# Reshaping a nanobody against RemB, mutant by mutant

A glutamate on a loop of the target sat where the nanobody's CDR1 and CDR3 converged, close to a glutamate of the binder itself. The target was the extracellular matrix regulator RemB from Alicyclobacillus.

Target sequence: MFIHIGGDTMVALDDIIGIFPIRVQQEPAVQKLLERLEREERTQTVDVGEVKSMVLTDRTAYFSPISSATLKRRASILETSERIEFR

Starting nanobody: QVQLVESGGGSVQAGGSLRLSCAASGQTEYLFYMGWFRQAPGKEREGVAALRIFDGSTYYADSVKGRFTVSLDNAKNTVYLQMNSLKPEDTALYYCAANQVVTTYPLKEKAYRYWGQGTQVTVSA

A model of the two together, with the target as the first chain:
Amino acid sequence: MFIHIGGDTMVALDDIIGIFPIRVQQEPAVQKLLERLEREERTQTVDVGEVKSMVLTDRTAYFSPISSATLKRRASILETSERIEFR
Amino acid sequence: QVQLVESGGGSVQAGGSLRLSCAASGQTEYLFYMGWFRQAPGKEREGVAALRIFDGSTYYADSVKGRFTVSLDNAKNTVYLQMNSLKPEDTALYYCAANQVVTTYPLKEKAYRYWGQGTQVTVSA
Repeated sequence: MFIHIGGDTMVALDDIIGIFPIRVQQEPAVQKLLERLEREERTQTVDVGEVKSMVLTDRTAYFSPISSATLKRRASILETSERIEFR
Repeated sequence: QVQLVESGGGSVQAGGSLRLSCAASGQTEYLFYMGWFRQAPGKEREGVAALRIFDGSTYYADSVKGRFTVSLDNAKNTVYLQMNSLKPEDTALYYCAANQVVTTYPLKEKAYRYWGQGTQVTVSA
């Protein structure tokens, strides 16, 4: 299952480590992580517009104009549908 | 959308001072850095100074360190560049820039998504 996070970008739900409001980048540990990922070319801004959230995966941190609350709600709905289909 | 409007450019004799302003408007809530860049005729645009908004940390190119000071009026979403001890080699079109995400490279052009139109600074000998 894939979730749309802005522009033409789809991310597999299984790859998502976390979905965070963009203000988490104010935390020093998050800054260090994002700086390392940037140096490794593993960050991506996925669309135009104001960045509102960060979607962290095992490979890439994505900066999305869709709020973390909205993305978390979309992910929860998809996970529920997958559980029903596999029963 | 974020709009950036620079002002305060002009002509000054070497040794003089100028203060540039950059007002940010629109969706400014999540801006993380604001910075100043400059482009002299026939040269590439280069980073001059930058400020990290949430804690006020500042970054300067070696060529301006000790002469230029970047500061923020957070209530007005306005960043300033105080330029002292100006030299003819400081003559350039000065641009304000902003971005929304942390970067290792706050003085690199590629880190910035939003740009002003520029304000001219001319320093005569």

That loop residue was the target's E50, with both chains numbered sequentially rather than by an antibody scheme. The binder's CDR3 stretched from there to a helical surface bearing target Q25, Q31, L34, E35 and E38. Every structure and outcome below came from computational prediction, and none from a laboratory measurement.

## Y30->R + F32->L

The mutant Y30->R + F32->L was predicted to be deleterious relative to the start. In the binder's CDR1, Y30 had rested against target I22, and F32 against target Q25 and Q26. The mutant could not be placed reliably, so lost aromatic packing was only a possible cause.

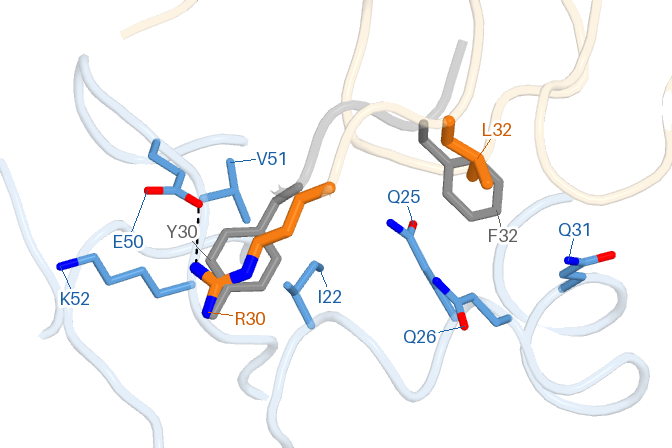
Y30->R + F32->L near target I22, Q25, Q26 and E50, with old side chains gray, new ones orange and target residues blue. In every panel, a dashed line is a polar contact in that particular model; only those that persist from model to model count as bonds in the text.

## Y30->N + V102->F

Y30->N + V102->F brought a large predicted gain and became the running best. N30 stayed against target I22 and added hydrogen bonds to E50 and the V51 backbone. In CDR3, F102 kept the valine's backbone hydrogen bond to target Q25 and its packing against Q31, L34 and E35, while binder F54 lost touch with Q31.

The larger ring plausibly covered the helical surface more fully, and the small amide may have suited the polar loop. Their contributions could not be separated.

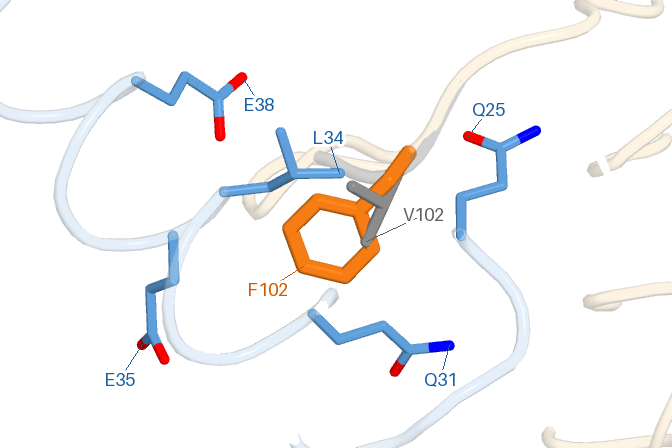
V102->F beside target Q25, Q31, L34 and E35.

## N30->F + F102->V

N30->F + F102->V was predicted to weaken binding greatly. F30 lay against target I22 and E50 without the asparagine's hydrogen bonds, although binder Q27 gained one to E50. V102 reached the same helical residues as the phenylalanine had, a reminder that side chains with identical neighbors can bury different amounts of surface. The running best kept N30 and F102.

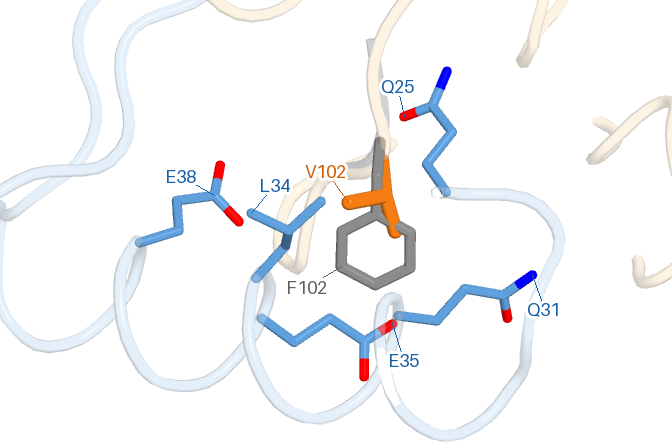
F102->V beside target Q25, Q31, L34 and E35.

## R52->Y + R113->M

A large predicted loss followed R52->Y + R113->M. R52 in CDR2 had hydrogen-bonded to target Q31, and R113 in CDR3 to the backbone of target D47 and G49. No dependable arrangement emerged for the mutant. Removing positive charge near an acidic site may have been costly, as may losing those bonds.

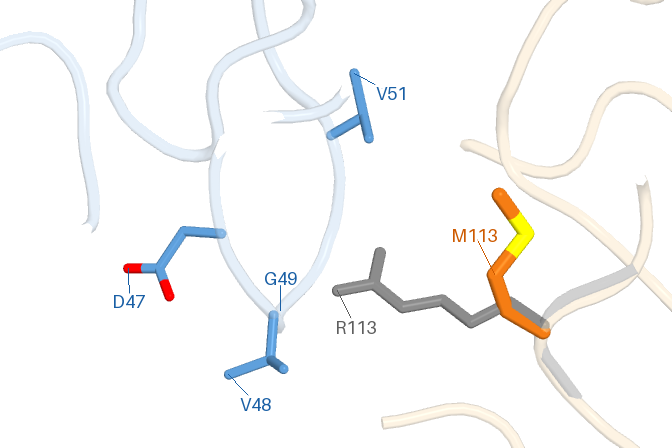
R113->M, laid onto the earlier design's pose, near target D47, V48 and G49.

## N30->L + F32->A + V101->T

N30->L + F32->A + V101->T was predicted to be strongly deleterious. It removed the amide that bonded to target E50 and V51, cut away the ring over Q25 and Q26, and put a hydroxyl where binder V101 had met the hydrophobic V51 and F63. Poorer packing was a reasonable suspicion, but the modelled complex was too uncertain to confirm it.

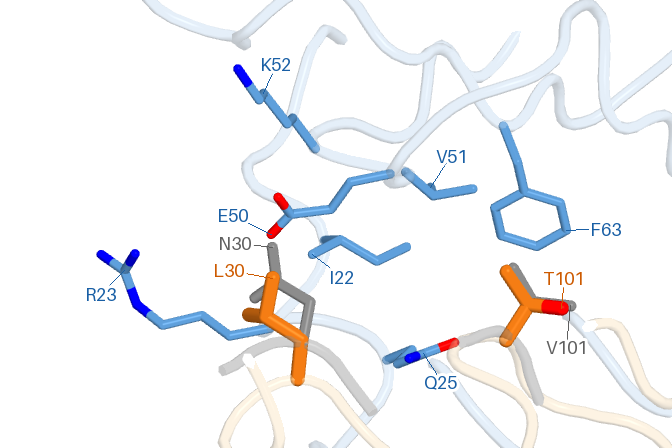
N30->L + V101->T among target I22, E50, V51 and F63.

## Y105->K

The single change Y105->K gave a predicted loss. The CDR3 tyrosine had leaned on target E38, whereas the lysine hardly reached it, even as binder T104 settled against E35 and E38. An opposite charge apparently could not replace a flat ring lying along the glutamate side chain.

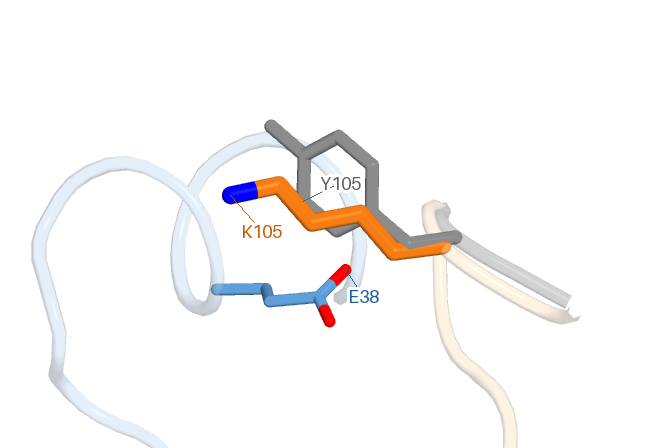
Y105->K next to target E38.

## F32->W + Q100->Y + T104->I

F32->W + Q100->Y + T104->I was predicted to be beneficial, and all three changes entered the running best. W32 remained over target Q25 and Q26. Y100 gave up the glutamine's hydrogen bond to the target's V51 backbone but extended its packing to G49. I104 traded the threonine's side-chain bond to target E38 for packing along E35, E38 and R39, keeping its backbone bond.

Nearby, binder E29 and N30 bonded to target E50 through their backbones, and binder Y114 to the G49 backbone. Side-chain bonds from binder N30 to E50, R52 to Q31 and R113 to G49 disappeared. Broader packing may have outweighed these losses, since even charged residues offer carbon-rich stems to lie against.

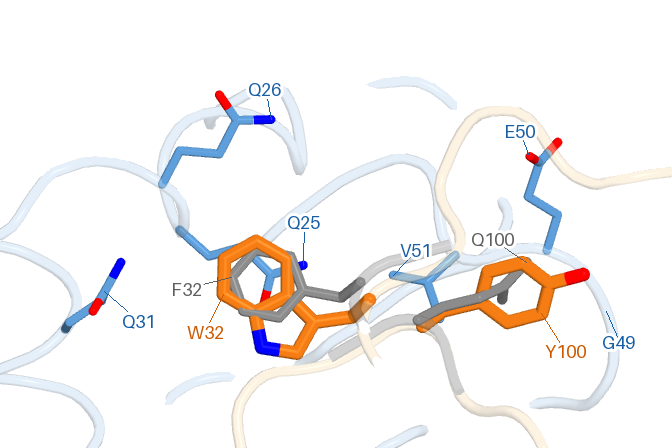
Q100->Y + F32->W with target Q25, Q26, G49, E50 and V51.

## Q27->K + Y100->F + R113->A

Binding was predicted to weaken with Q27->K + Y100->F + R113->A. K27 touched target E50 without forming a salt bridge, and F100 preserved the tyrosine's contacts. A113 lost the arginine's bond to the target's D47 backbone, while binder E29 and N30 lost their backbone bonds to E50 and N30 regained a side-chain one. No single change could be blamed.

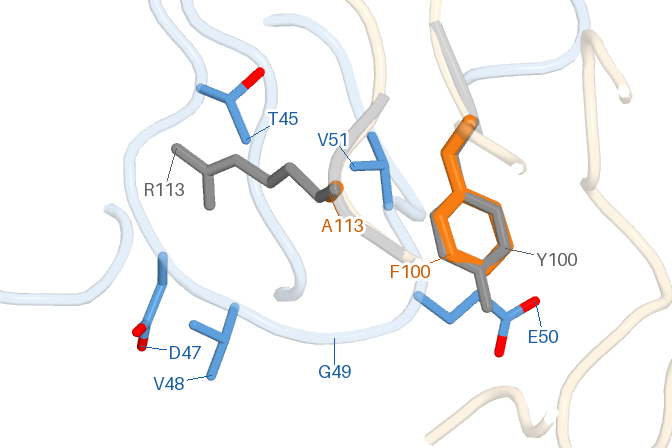
Y100->F + R113->A along target D47, G49, E50 and V51.

## S57->E

S57->E was predicted to be neutral and was not kept. Neither residue at this CDR2 position made lasting contact with RemB, which probably explained why an added negative charge was tolerated despite the acidic site.

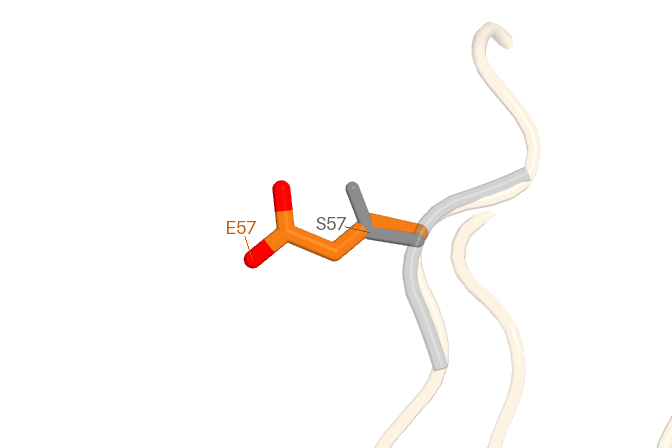
S57->E, with no target residue near enough to draw.

## E29->S

E29->S made essentially no predicted difference, so the running best retained E29. The serine kept the backbone hydrogen bond to target E50 and added another from its side chain. Replacing a like charge with a hydrogen-bond donor looked favorable, and the contacts did not explain the lack of benefit.

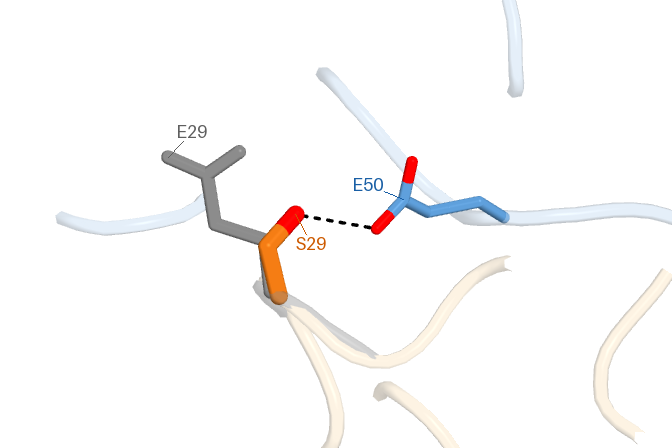
E29->S next to target E50.

## E109->P

Predicted binding stayed about level with E109->P, which was not carried forward. This CDR3 position had no persistent target contact before or after, and the loop seemed able to accommodate proline's restricted backbone.

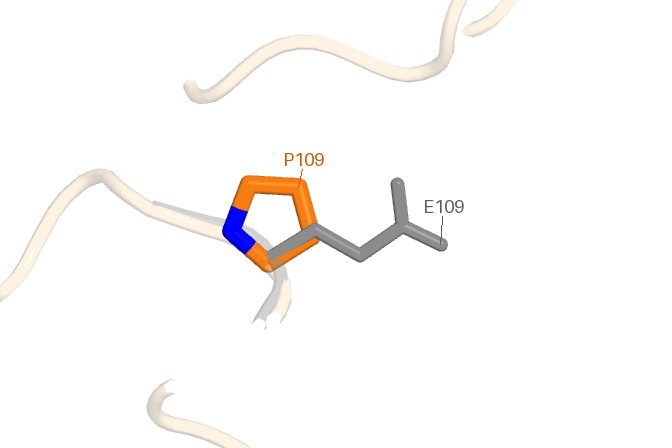
E109->P, with no target residue close enough to show.

## E29->S + Y100->Q + F102->Y

E29->S + Y100->Q + F102->Y produced a large predicted loss. S29 disengaged from target E50, and binder N30 exchanged its packing and backbone bond there for a side-chain bond. Q100 recovered its bond to the target's V51 backbone but lost packing against G49 and V51. Y102 kept the phenylalanine's contacts.

Because E29->S alone had been neutral, suspicion fell on the missing ring at 100, the new hydroxyl at 102 near target L34, or both.

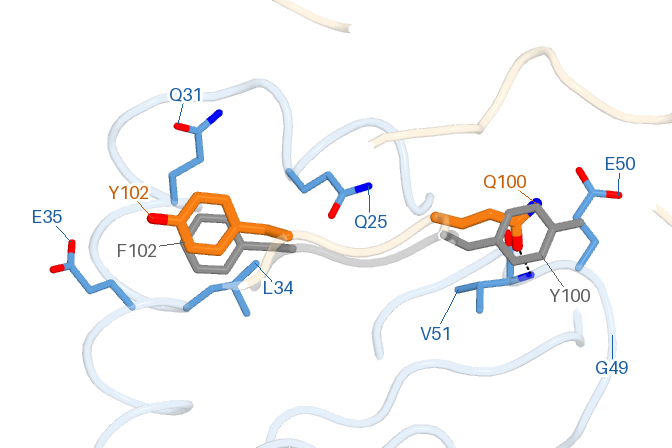
F102->Y + Y100->Q with target Q25, L34, G49, E50 and V51.

## Y33->I

Y33->I was predicted to strengthen binding and joined the running best. Neither side chain at this CDR1 position steadily touched the target, and binder R113 lost its bond to the target's D47 backbone. The contacts therefore did not explain the gain, though an indirect effect on loop shape was possible.

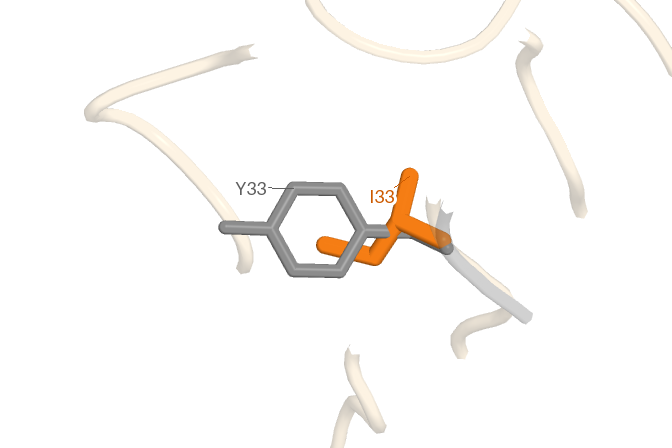
Y33->I, with no target residue within drawing range.

## Y100->I + I104->L

The pair Y100->I + I104->L was predicted to be highly deleterious. Y100 had spanned target G49, E50 and V51, and I104 had lain along E35, E38 and R39. The mutant had no trustworthy placement to compare. Both replacements were hydrophobic, suggesting that shape mattered at one or both positions.

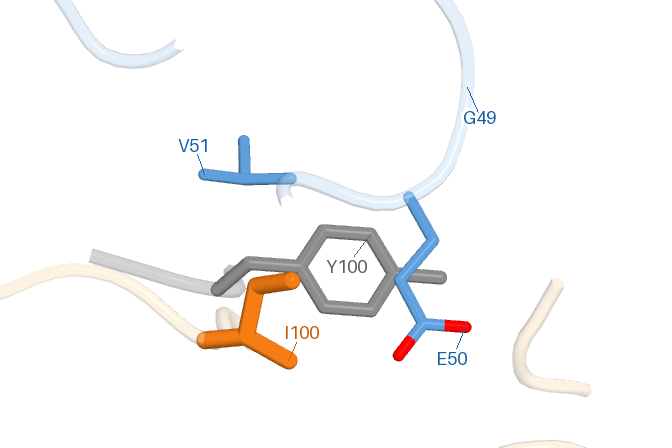
Y100->I beside target G49, E50 and V51.

## N30->L

On its own, N30->L was predicted to be neutral, and N30 stayed. The leucine kept the packing against target I22 and E50 and the backbone bond to E50. It lost the bond to V51 but reached K52, while binder E29 lost its backbone bond to E50.

Extra packing may have offset the missing bonds. This also hinted that F32->A or V101->T drove the earlier loss involving N30->L, although the surrounding sequence had since changed.

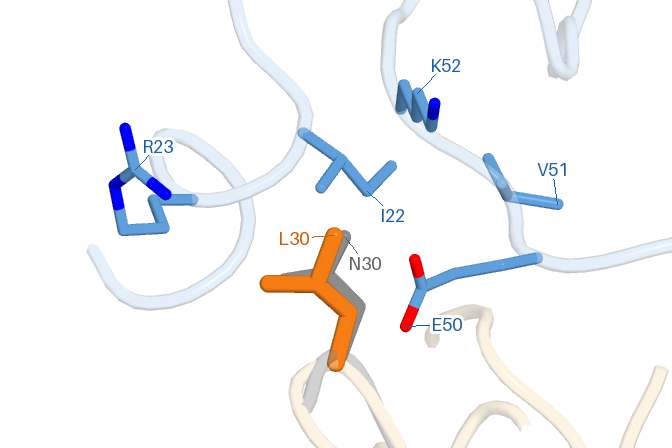
N30->L among target I22, E50, V51 and K52.

## T103->K + Y105->R + Y114->M

T103->K + Y105->R + Y114->M led to a large predicted loss. K103 replaced a hydrogen bond to target E38 with a salt bridge, but R105 no longer engaged E38, and M114 lost the tyrosine's bond to the G49 backbone. Binder Q27 and E29 also lost bonds to target E50, while N30 gained one there and R52 gained one to Q31. The salt bridge apparently could not compensate, or the longer side chain itself fitted poorly.

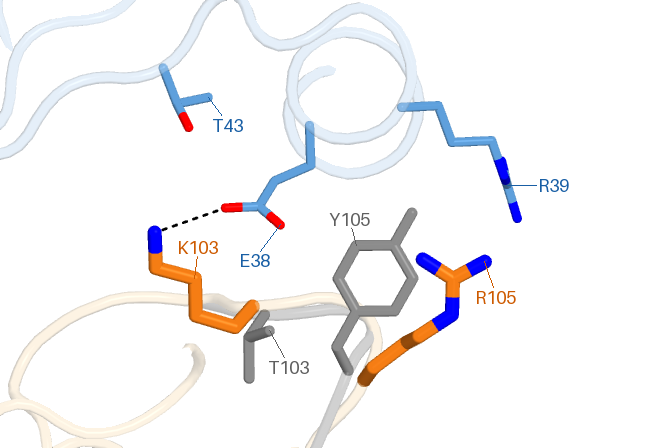
T103->K + Y105->R near target E38, R39 and T43.

## The resulting design

The overall best carried Y30->N + F32->W + Y33->I + Q100->Y + V102->F + T104->I. It showed a large predicted gain over the start, with a confidently modelled interface.

Final nanobody: QVQLVESGGGSVQAGGSLRLSCAASGQTENLWIMGWFRQAPGKEREGVAALRIFDGSTYYADSVKGRFTVSLDNAKNTVYLQMNSLKPEDTALYYCAANYVFTIYPLKEKAYRYWGQGTQVTVSA

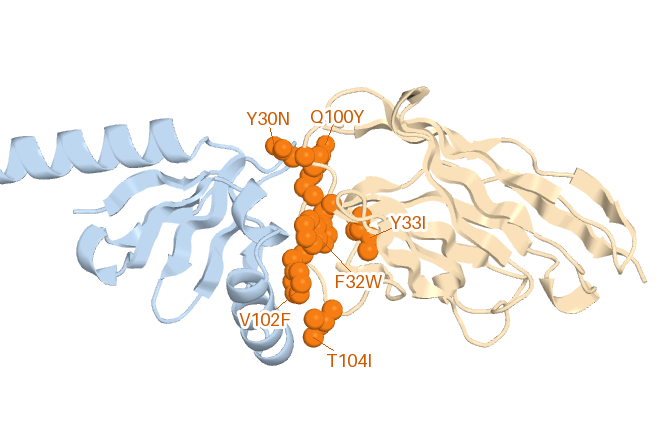
The whole final complex, with the target pale blue, the binder pale orange and side chains that differ from the start as orange spheres.

## What RemB wanted from a binder

The predictions favored a largely hydrophobic CDR3 carrying the interface: an aromatic at 100 across target G49 to V51, valine at 101 against V51 and F63, phenylalanine at 102 over Q31, L34 and E35, and isoleucine at 104 along E35, E38 and R39. Binder T103 and Y105 met target E38 with a hydrogen bond and a ring. Most of these preferences came from combined changes, so individual credit remained uncertain.

In CDR1, the predictions favored a large aromatic at 32 over target Q25 and Q26, asparagine or leucine at 30, and isoleucine over tyrosine at 33. Positions 29, 57 and 109 tolerated the single changes tried.

They disfavored mutants that removed the rings at 32, 100, 102 or 105, or that replaced R113 or Y114. Every mutant introducing lysine or arginine was also predicted to lose ground, suggesting that this acidic site rewarded well-shaped packing more than added positive charge.